The target is a DUF779 domain-containing protein from Vulcanisaeta.

Target sequence: MLNVSVEFGDDVKELIKNMKEKYGDIIIILGHGCCSPTEPQIYRASDFIVGSDYVEVGRVDDVPFYIERNLAESYNGWVLTLRVEPLNGAVDDSFSLDVLEGVRLRLGFKAMKVSLSKNLSMKLPQ

Starting minibinder: PEWREVPARIEVDEDNIITVYEVVDGVDRIVGHDLPIDAKGYRPRVFVALDPEEDTFSVLLELIPQ

Structure prediction before any mutation:
């Protein structure tokens, strides 16, 4: 069973609200076919056909976040996080709409519970 | 929660499964393993947030493409 959830940062919620006003209907998408498995893109909804190869894992208001099915299976069991990161002079040739706003979405991976390293609180010998 | 970035290093095994370490006072502490992606070509950033009411913490990993 697929168990992937997404936490959207407040900065992402504000960005998406503003971009929906500027560009109309938009989607957030992540997959190997268009881009990197770690770099979400924002497209106009009319510019991308979401087929059965994609699954919705979350949404901000009416803006869905789709992930390629095989990639979502790889991320199963993780909480995905999104935040806004400024480009700061980096050149990005992608067609992602957030690049036009001078930013990108940054994907993170959060553990759902406590630290995985429970029984190795050891000091390395000198 | 209040996330703070910590120093980290990463190891990738033969099956492309990564282990992420935080270094605290000269002691490596495993903060993540069994990550589901091929981590080659990425720079890790690791953040922690302490739960002040529990004796636990959460870990957030970002993988920055090169």
């Amino acid at each position: 069973m697929l168990n992937v959830s997404v936490e959207f940062g407040d900065d992402v919620k504000e960005l998406i609200k503003n971009m929906k006003e500027k560009y109309g209907d938009i989607i957030i998408i992540l997959g190997h076919g268009c881009c990197s498995p770690t770099e979400p893109q924002i497209y106009r909804a009319s510019d991308f056909i979401v087929g059965s190869d994609y699954v919705e894992v979350g949404r901000v208001d009416d803006v869905p976040f789709y992930i390629e099915r095989n990639l979502a299976e790889s991320y199963n069991g993780w909480v995905l996080t999104l935040r806004v990161e400024p480009l700061n002079g980096a050149v990005d040739d992608s067609f992602s709409l957030d690049v036009l706003e001078g930013v990108r979405l940054r994907l993170g991976f959060k553990a759902m519970k406590v630290s995985l390293s429970k029984n190795l609180s050891m000091k390395l010998p000198q | 929660p209040e996330w703070r970035e910590v120093p980290a290093r990463i190891e990738v095994d033969e099956d492309n499964i990564i282990t992420v370490y935080e270094v605290v006072d000269g002691v490596d502490r495993i903060v993540g393993h069994d990550l589901p992606i091929d981590a080659k070509g990425y720079r890790p950033r690791v953040f922690v947030a302490l739960d002040p009411e529990e004796d636990t913490f959460s870990v957030l990993l970002e993988l920055i493409p090169q």

Nothing here has been tested at the bench, so every structure and every effect on binding is a model's prediction.

The first variant of the binder is R29Y+H33F+L35P. In strand 3, R29 has no lasting contact and H33 grazes target W78, while loop residue L35 rests against that same tryptophan. Scored against the target, it shows a predicted gain in affinity and becomes the reference. The binder shifts, leaving Y29, F33 and P35 only lightly in touch with the target, but binder P36 now meets target F109. Better seating may be the reason, though no single mutation can take the credit.

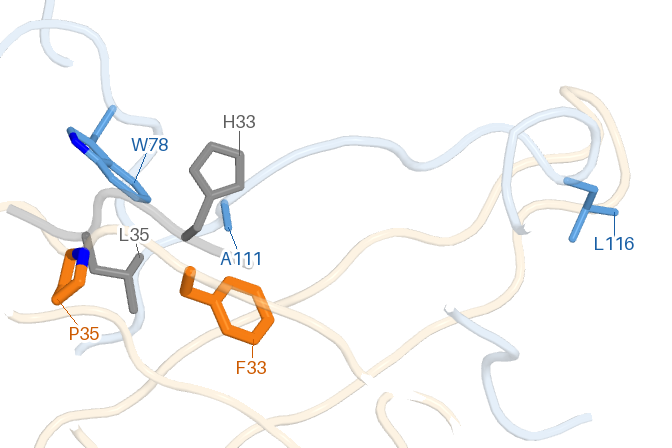
H33F and L35P near target W78, A111 and L116, with old side chains in gray, new ones in orange and target residues in blue. The close-ups each come from a single predicted structure, whose polar contacts are dashed; some don't hold up in repeat predictions, and the text doesn't count them.

Next is I30L+F47Y+D55E. I30 in strand 3 brushes target S121 and M122, F47 in strand 4 leans on target R83, and D55 in strand 5 lies against target L116, sharing a backbone hydrogen bond with it. The prediction is strongly affinity-reducing, so the reference stays. L30 and E55 make no stable contact, Y47 hardly reaches R83, and binder L63 leaves target T38 and F109. Strand 5 seems to loosen at both ends.

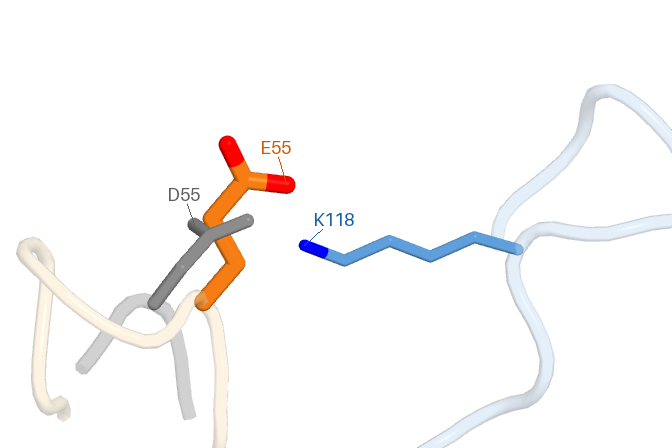
D55E and target K118, with the old binder overlaid on the new pose.

F47Y+D55E repeats two of those mutations, at the residues facing target R83 and L116, and leaves I30 alone. The computed verdict is destabilizing for binding, though less severely, and the variant is dropped. E55 keeps the backbone bond to L116 but not the packing, and binder L63 again loses its hold. The comparison suggests that I30L added to the earlier damage.

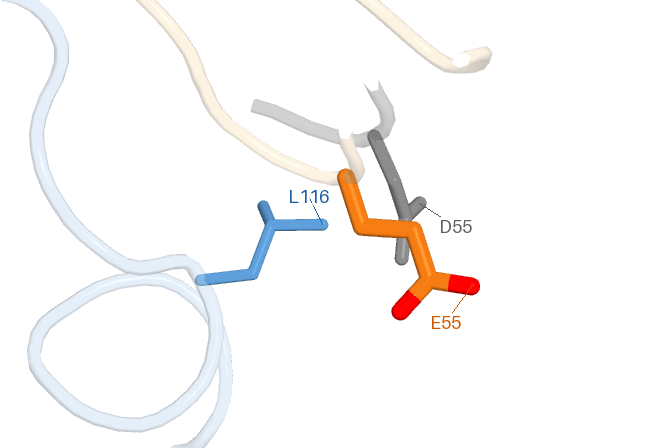
D55E and target L116, with the old binder overlaid on the new pose.

D34Q changes a loop residue that just skims target W78. Predicted affinity rises, and this is the new reference. Q34 is no more engaged than the aspartate was, while binder W3 regains a contact with target K110. Removing a negative charge may help, but the contacts offer no clear explanation.

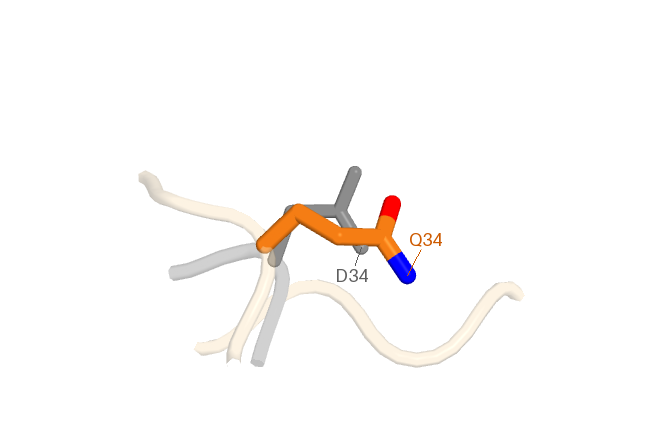
D34Q, with no target residue near enough to be drawn.

Q34W puts a large aromatic ring at the same spot on the fringe of target W78. The model rates it strongly affinity-reducing, and Q34 stays. W34 packs against target W78, F109 and A111 and hydrogen bonds to the F109 backbone, but binder P36 loses target Y75, W78 and F109. The tryptophan apparently displaces a proline that suited this aromatic patch better.

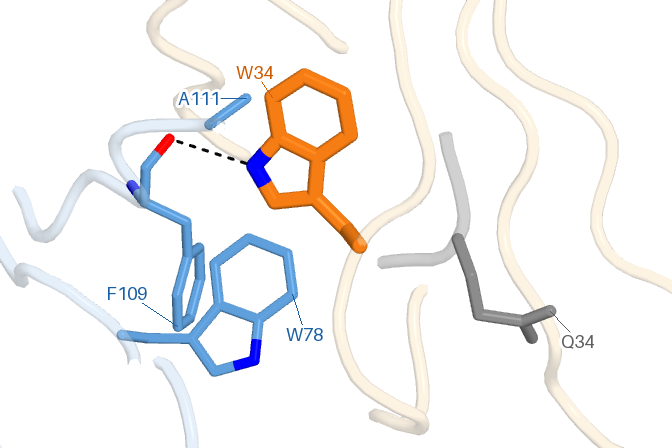
Q34W with target W78, F109 and A111.

E62D shortens a strand 5 residue that forms a salt bridge with target R83 and lies along target R106. It is predicted to be highly destabilizing for binding and is not kept. D62 still pairs with R83, but the R106 contact disappears and the binder moves. Charge alone seems insufficient: glutamate's extra methylene probably lets it serve both arginines.

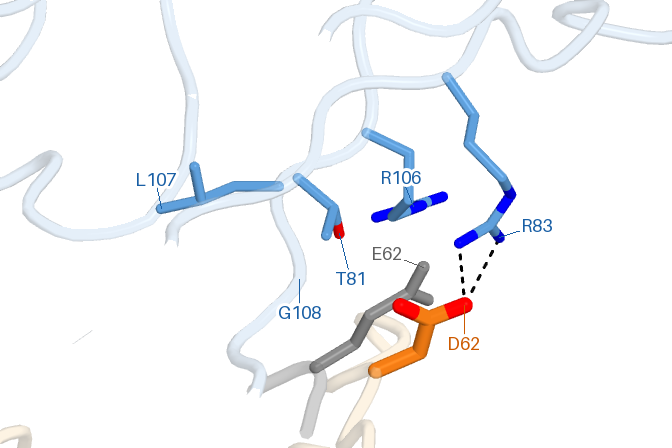
E62D among target T81, R83, R106, L107 and G108.

F57M+L60M+E62D combines that shortening with other strand 5 changes. F57 covers target V114 and L116 and bonds to the V114 backbone, L60 sits on target T81, and E62 spans the two arginines. Against the target, the model gives a large loss in affinity, leaving the reference unchanged. M57 only grazes L116, and M60 and D62 have no settled partners. The strand appears to lose its grip, but since E62D is so costly alone, the methionines' share is unclear.

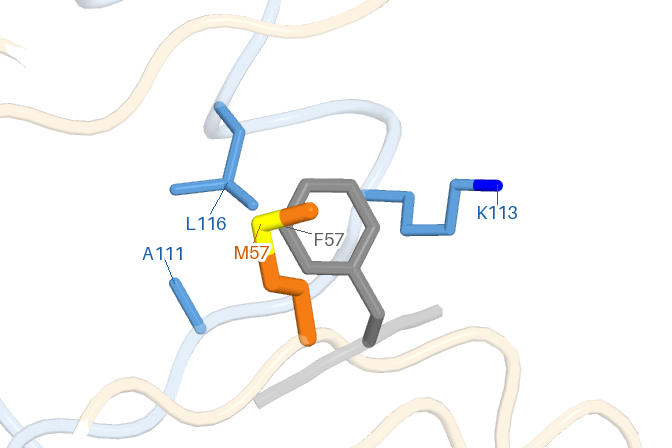
F57M near target A111, K113 and L116, with the old binder overlaid on the new pose.

V31Y enlarges a strand 3 residue that touches target V114. It is predicted to be affinity-enhancing and takes over as the reference. In a shifted pose, Y31 lies against target K113, binder G32 hydrogen bonds to that lysine through its backbone, and binder F33 settles on target A111 and K113. A flat ring suits the hydrocarbon stem of lysine, and drawing in more of strand 3 seems to outweigh losses such as the bond between binder D55 and target L116.

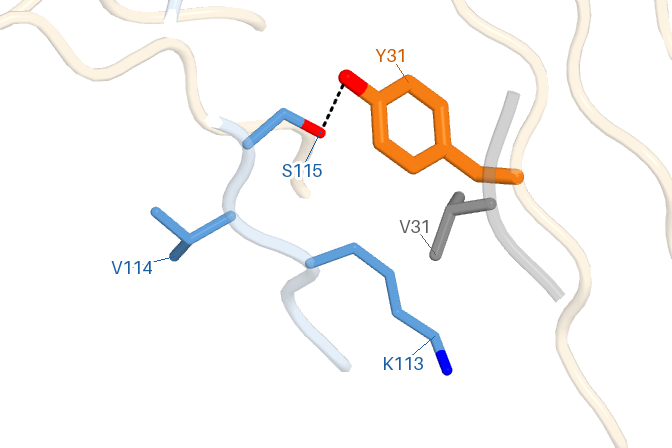
V31Y with target K113, V114 and S115.

Y31V+P65D restores the valine in place of the ring on target K113, and replaces P65, which rests on target R106 and L107 at the end of strand 5. The modelled verdict is destabilizing, so neither mutation is carried forward. V31 returns to target V114, the G32 bond goes, and D65 moves against target E39 with a backbone hydrogen bond. Losing the tyrosine could account for the result, although placing one acid beside another may also hurt.

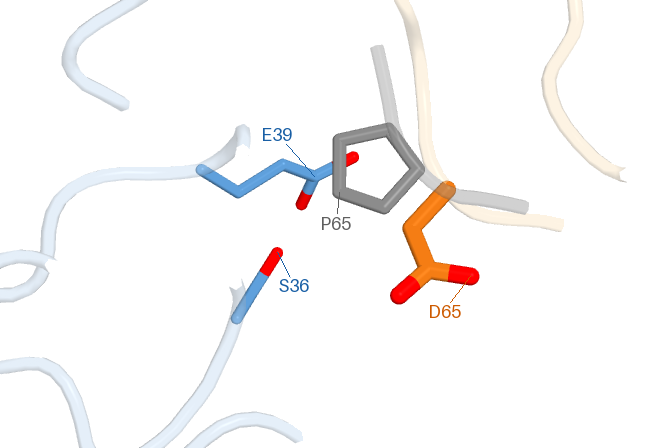
P65D near target S36 and E39, with the old binder overlaid on the new pose.

W3F+G32Q alters a loop tryptophan currently on target M112 and the strand 3 glycine bonded to target K113. The pair scores a predicted gain in affinity and becomes the reference. F3 sits on target K110, and Q32 reaches target L120. As the binder resettles, its Y31 moves from target K113 to L116 and its I37 meets target Y75. Wider coverage of hydrophobic surface is a plausible cause, with the credit undivided between the mutations.

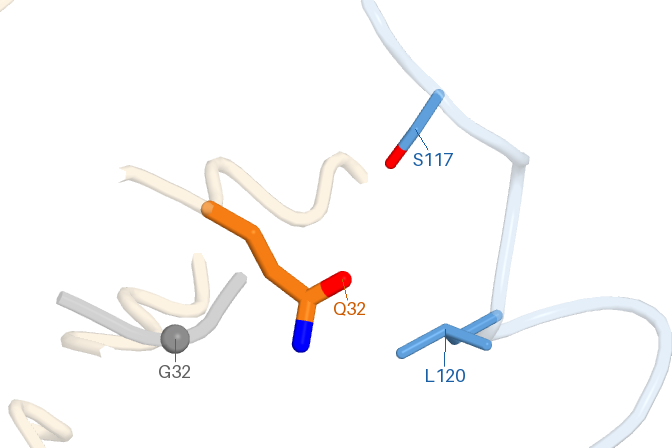
G32Q with target S117 and L120.

P1D+D28N changes the first residue, which brushes target M112, and a strand 3 residue with no regular partner. The prediction is affinity-neutral, and the reference stands. D1 is as marginal as the proline, and N28 stays clear of the target. Both positions are probably too peripheral for these swaps to matter.

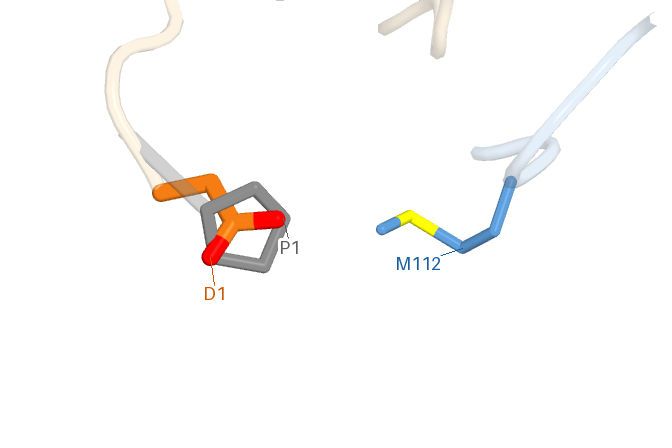
P1D and target M112.

F57T changes the strand 5 phenylalanine alone. Its ring covers target V114 and L116, and its backbone now bonds to target K113 and V114. The variant is predicted to destabilize binding sharply and is set aside. T57 retains the V114 backbone bond, but the K113 bond and the packing vanish. Threonine is comfortable in strands, yet it is likely too small and polar to cover these greasy side chains.

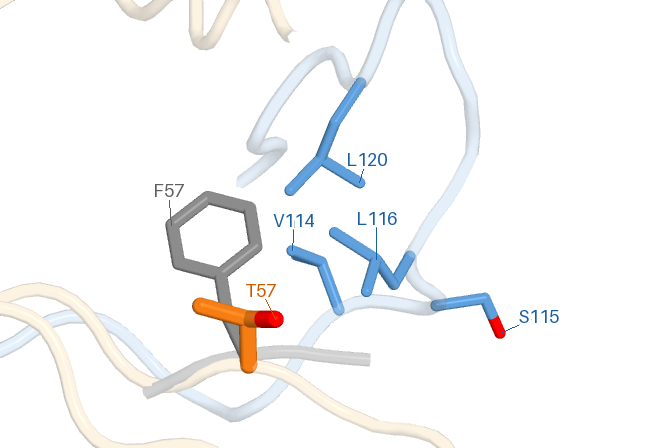
F57T with target V114, S115, L116 and L120.

Y29H+F57R replaces two aromatic residues that touch target L116, from strands 3 and 5 respectively. Computed affinity falls, and both aromatics stay. H29 loses contact, while R57 trades the phenylalanine's interactions for a backbone bond to target S115 in a shifted pose. Polar replacements presumably suit this hydrophobic patch poorly, as the threonine also suggested.

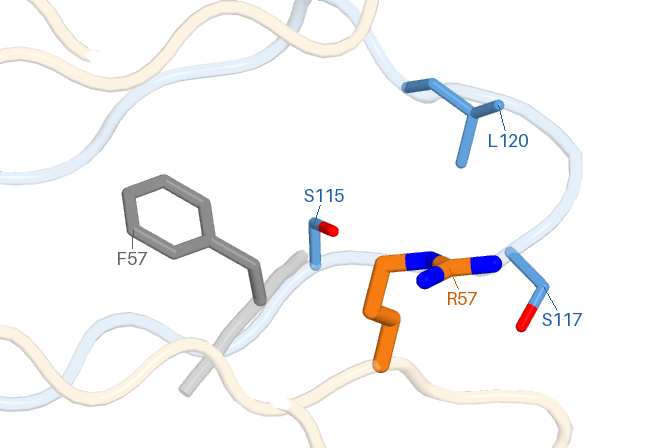
F57R near target S115, S117 and L120, with the old binder overlaid on the new pose.

In Q32E+S58T, the outgoing glutamine rests on target L120, and the strand 5 serine touches target M112 and hydrogen bonds to the K113 backbone. The model calls the pair affinity-reducing, so it is not adopted. E32 finds target S121 and the M122 backbone, but T58 only skims its surroundings. Binder E54, T56 and F57 all lose interactions with K113. Threonine's added methyl may disturb a close fit, though Q32E could contribute too.

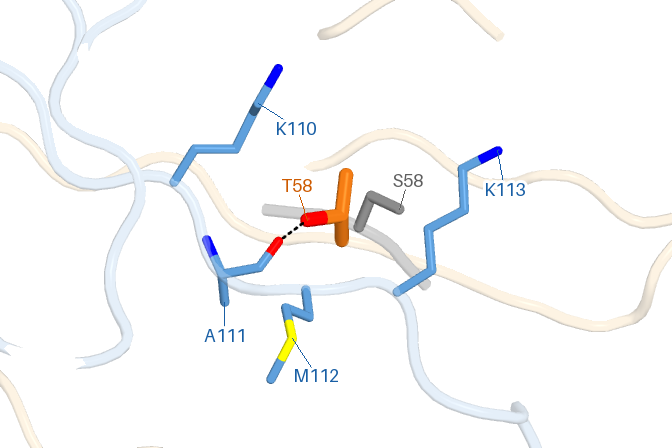
S58T with target K110, A111, M112 and K113.

P36W replaces the loop proline nestled among target Y75, W78 and F109. The predicted verdict is strongly destabilizing, and the proline stays. W36 keeps Y75 but otherwise turns to target P37, L71 and S74. The binder shifts, and its strand 5 loses contacts with target F109, K113 and L116. A compact ring seems to fit where a bulky one pushes the interface out of place.

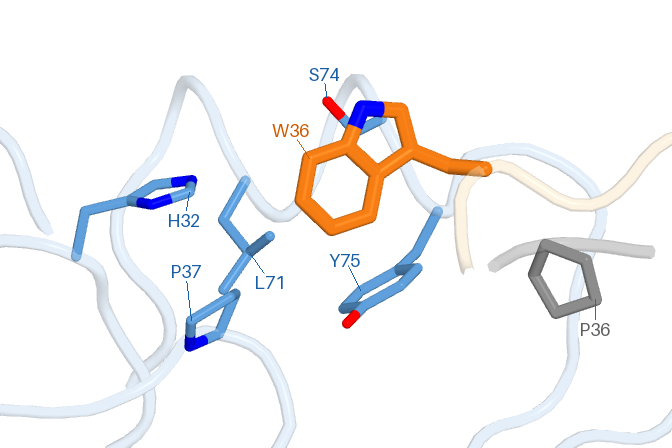
P36W near target H32, P37, L71, S74 and Y75, with the old binder overlaid on the new pose.

D55G removes the side chain of the strand 5 residue that leans on target L116 and bonds to its backbone. Scoring predicts essentially no change in affinity, and the reference is retained. G55 loses the packing but preserves the hydrogen bond, suggesting that the aspartate side chain adds little here.

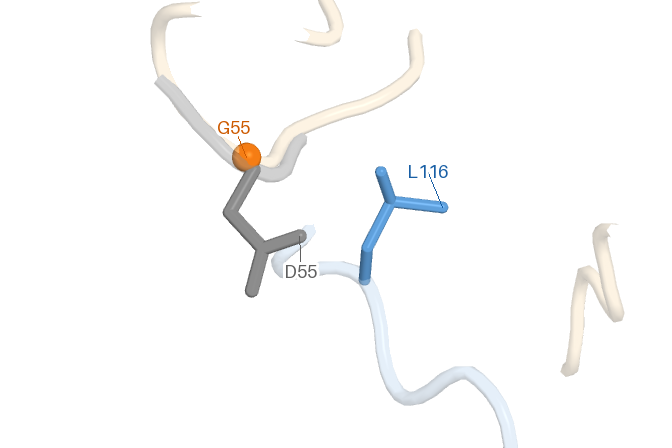
D55G and target L116.

The best design overall is therefore the reference established by W3F+G32Q. It carries W3F+R29Y+V31Y+G32Q+H33F+D34Q+L35P, has a confidently modelled interface, and is predicted to bind far better than the starting minibinder.

Final sequence: PEFREVPARIEVDEDNIITVYEVVDGVDYIYQFQPPIDAKGYRPRVFVALDPEEDTFSVLLELIPQ

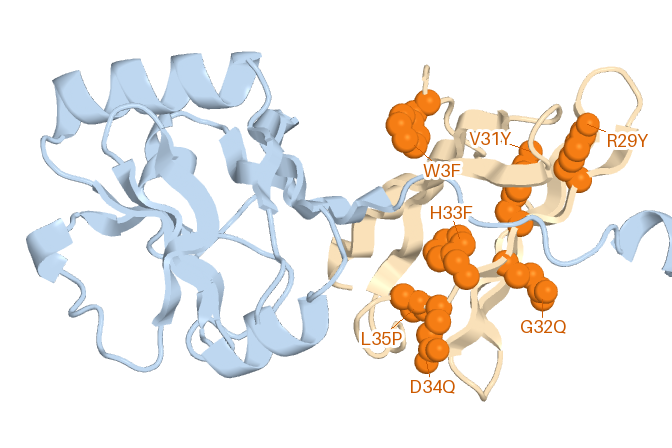
The final complex, with the target in pale blue, the binder in pale orange and side chains that differ from the start as orange spheres.

For this target, the predictions favor a binder strand that pairs backbone to backbone with the stretch from target F109 to L116. Along that strand, they favor a large hydrophobic ring at position 57 over target V114 and L116, and a full-length glutamate at 62 between target R83 and R106. Serine at 58 and leucine at 60 are worth keeping, although neither was changed alone. Beside the strand, the model prefers tyrosine at 31, compact proline at 36 against target Y75, W78 and F109, and glutamine at 34. Y29 on target L116, Q32 on target L120 and F3 on target K110 also belong to the preferred design, but each arrived with other mutations.

The predictions argue against tryptophan at 34 or 36, a shorter acid at 62 and a small polar residue at 57. Positions 1 and 28 tolerate the swaps tried, and 55 tolerates glycine. New contacts are expected to help little when they unseat the proline or the paired strand.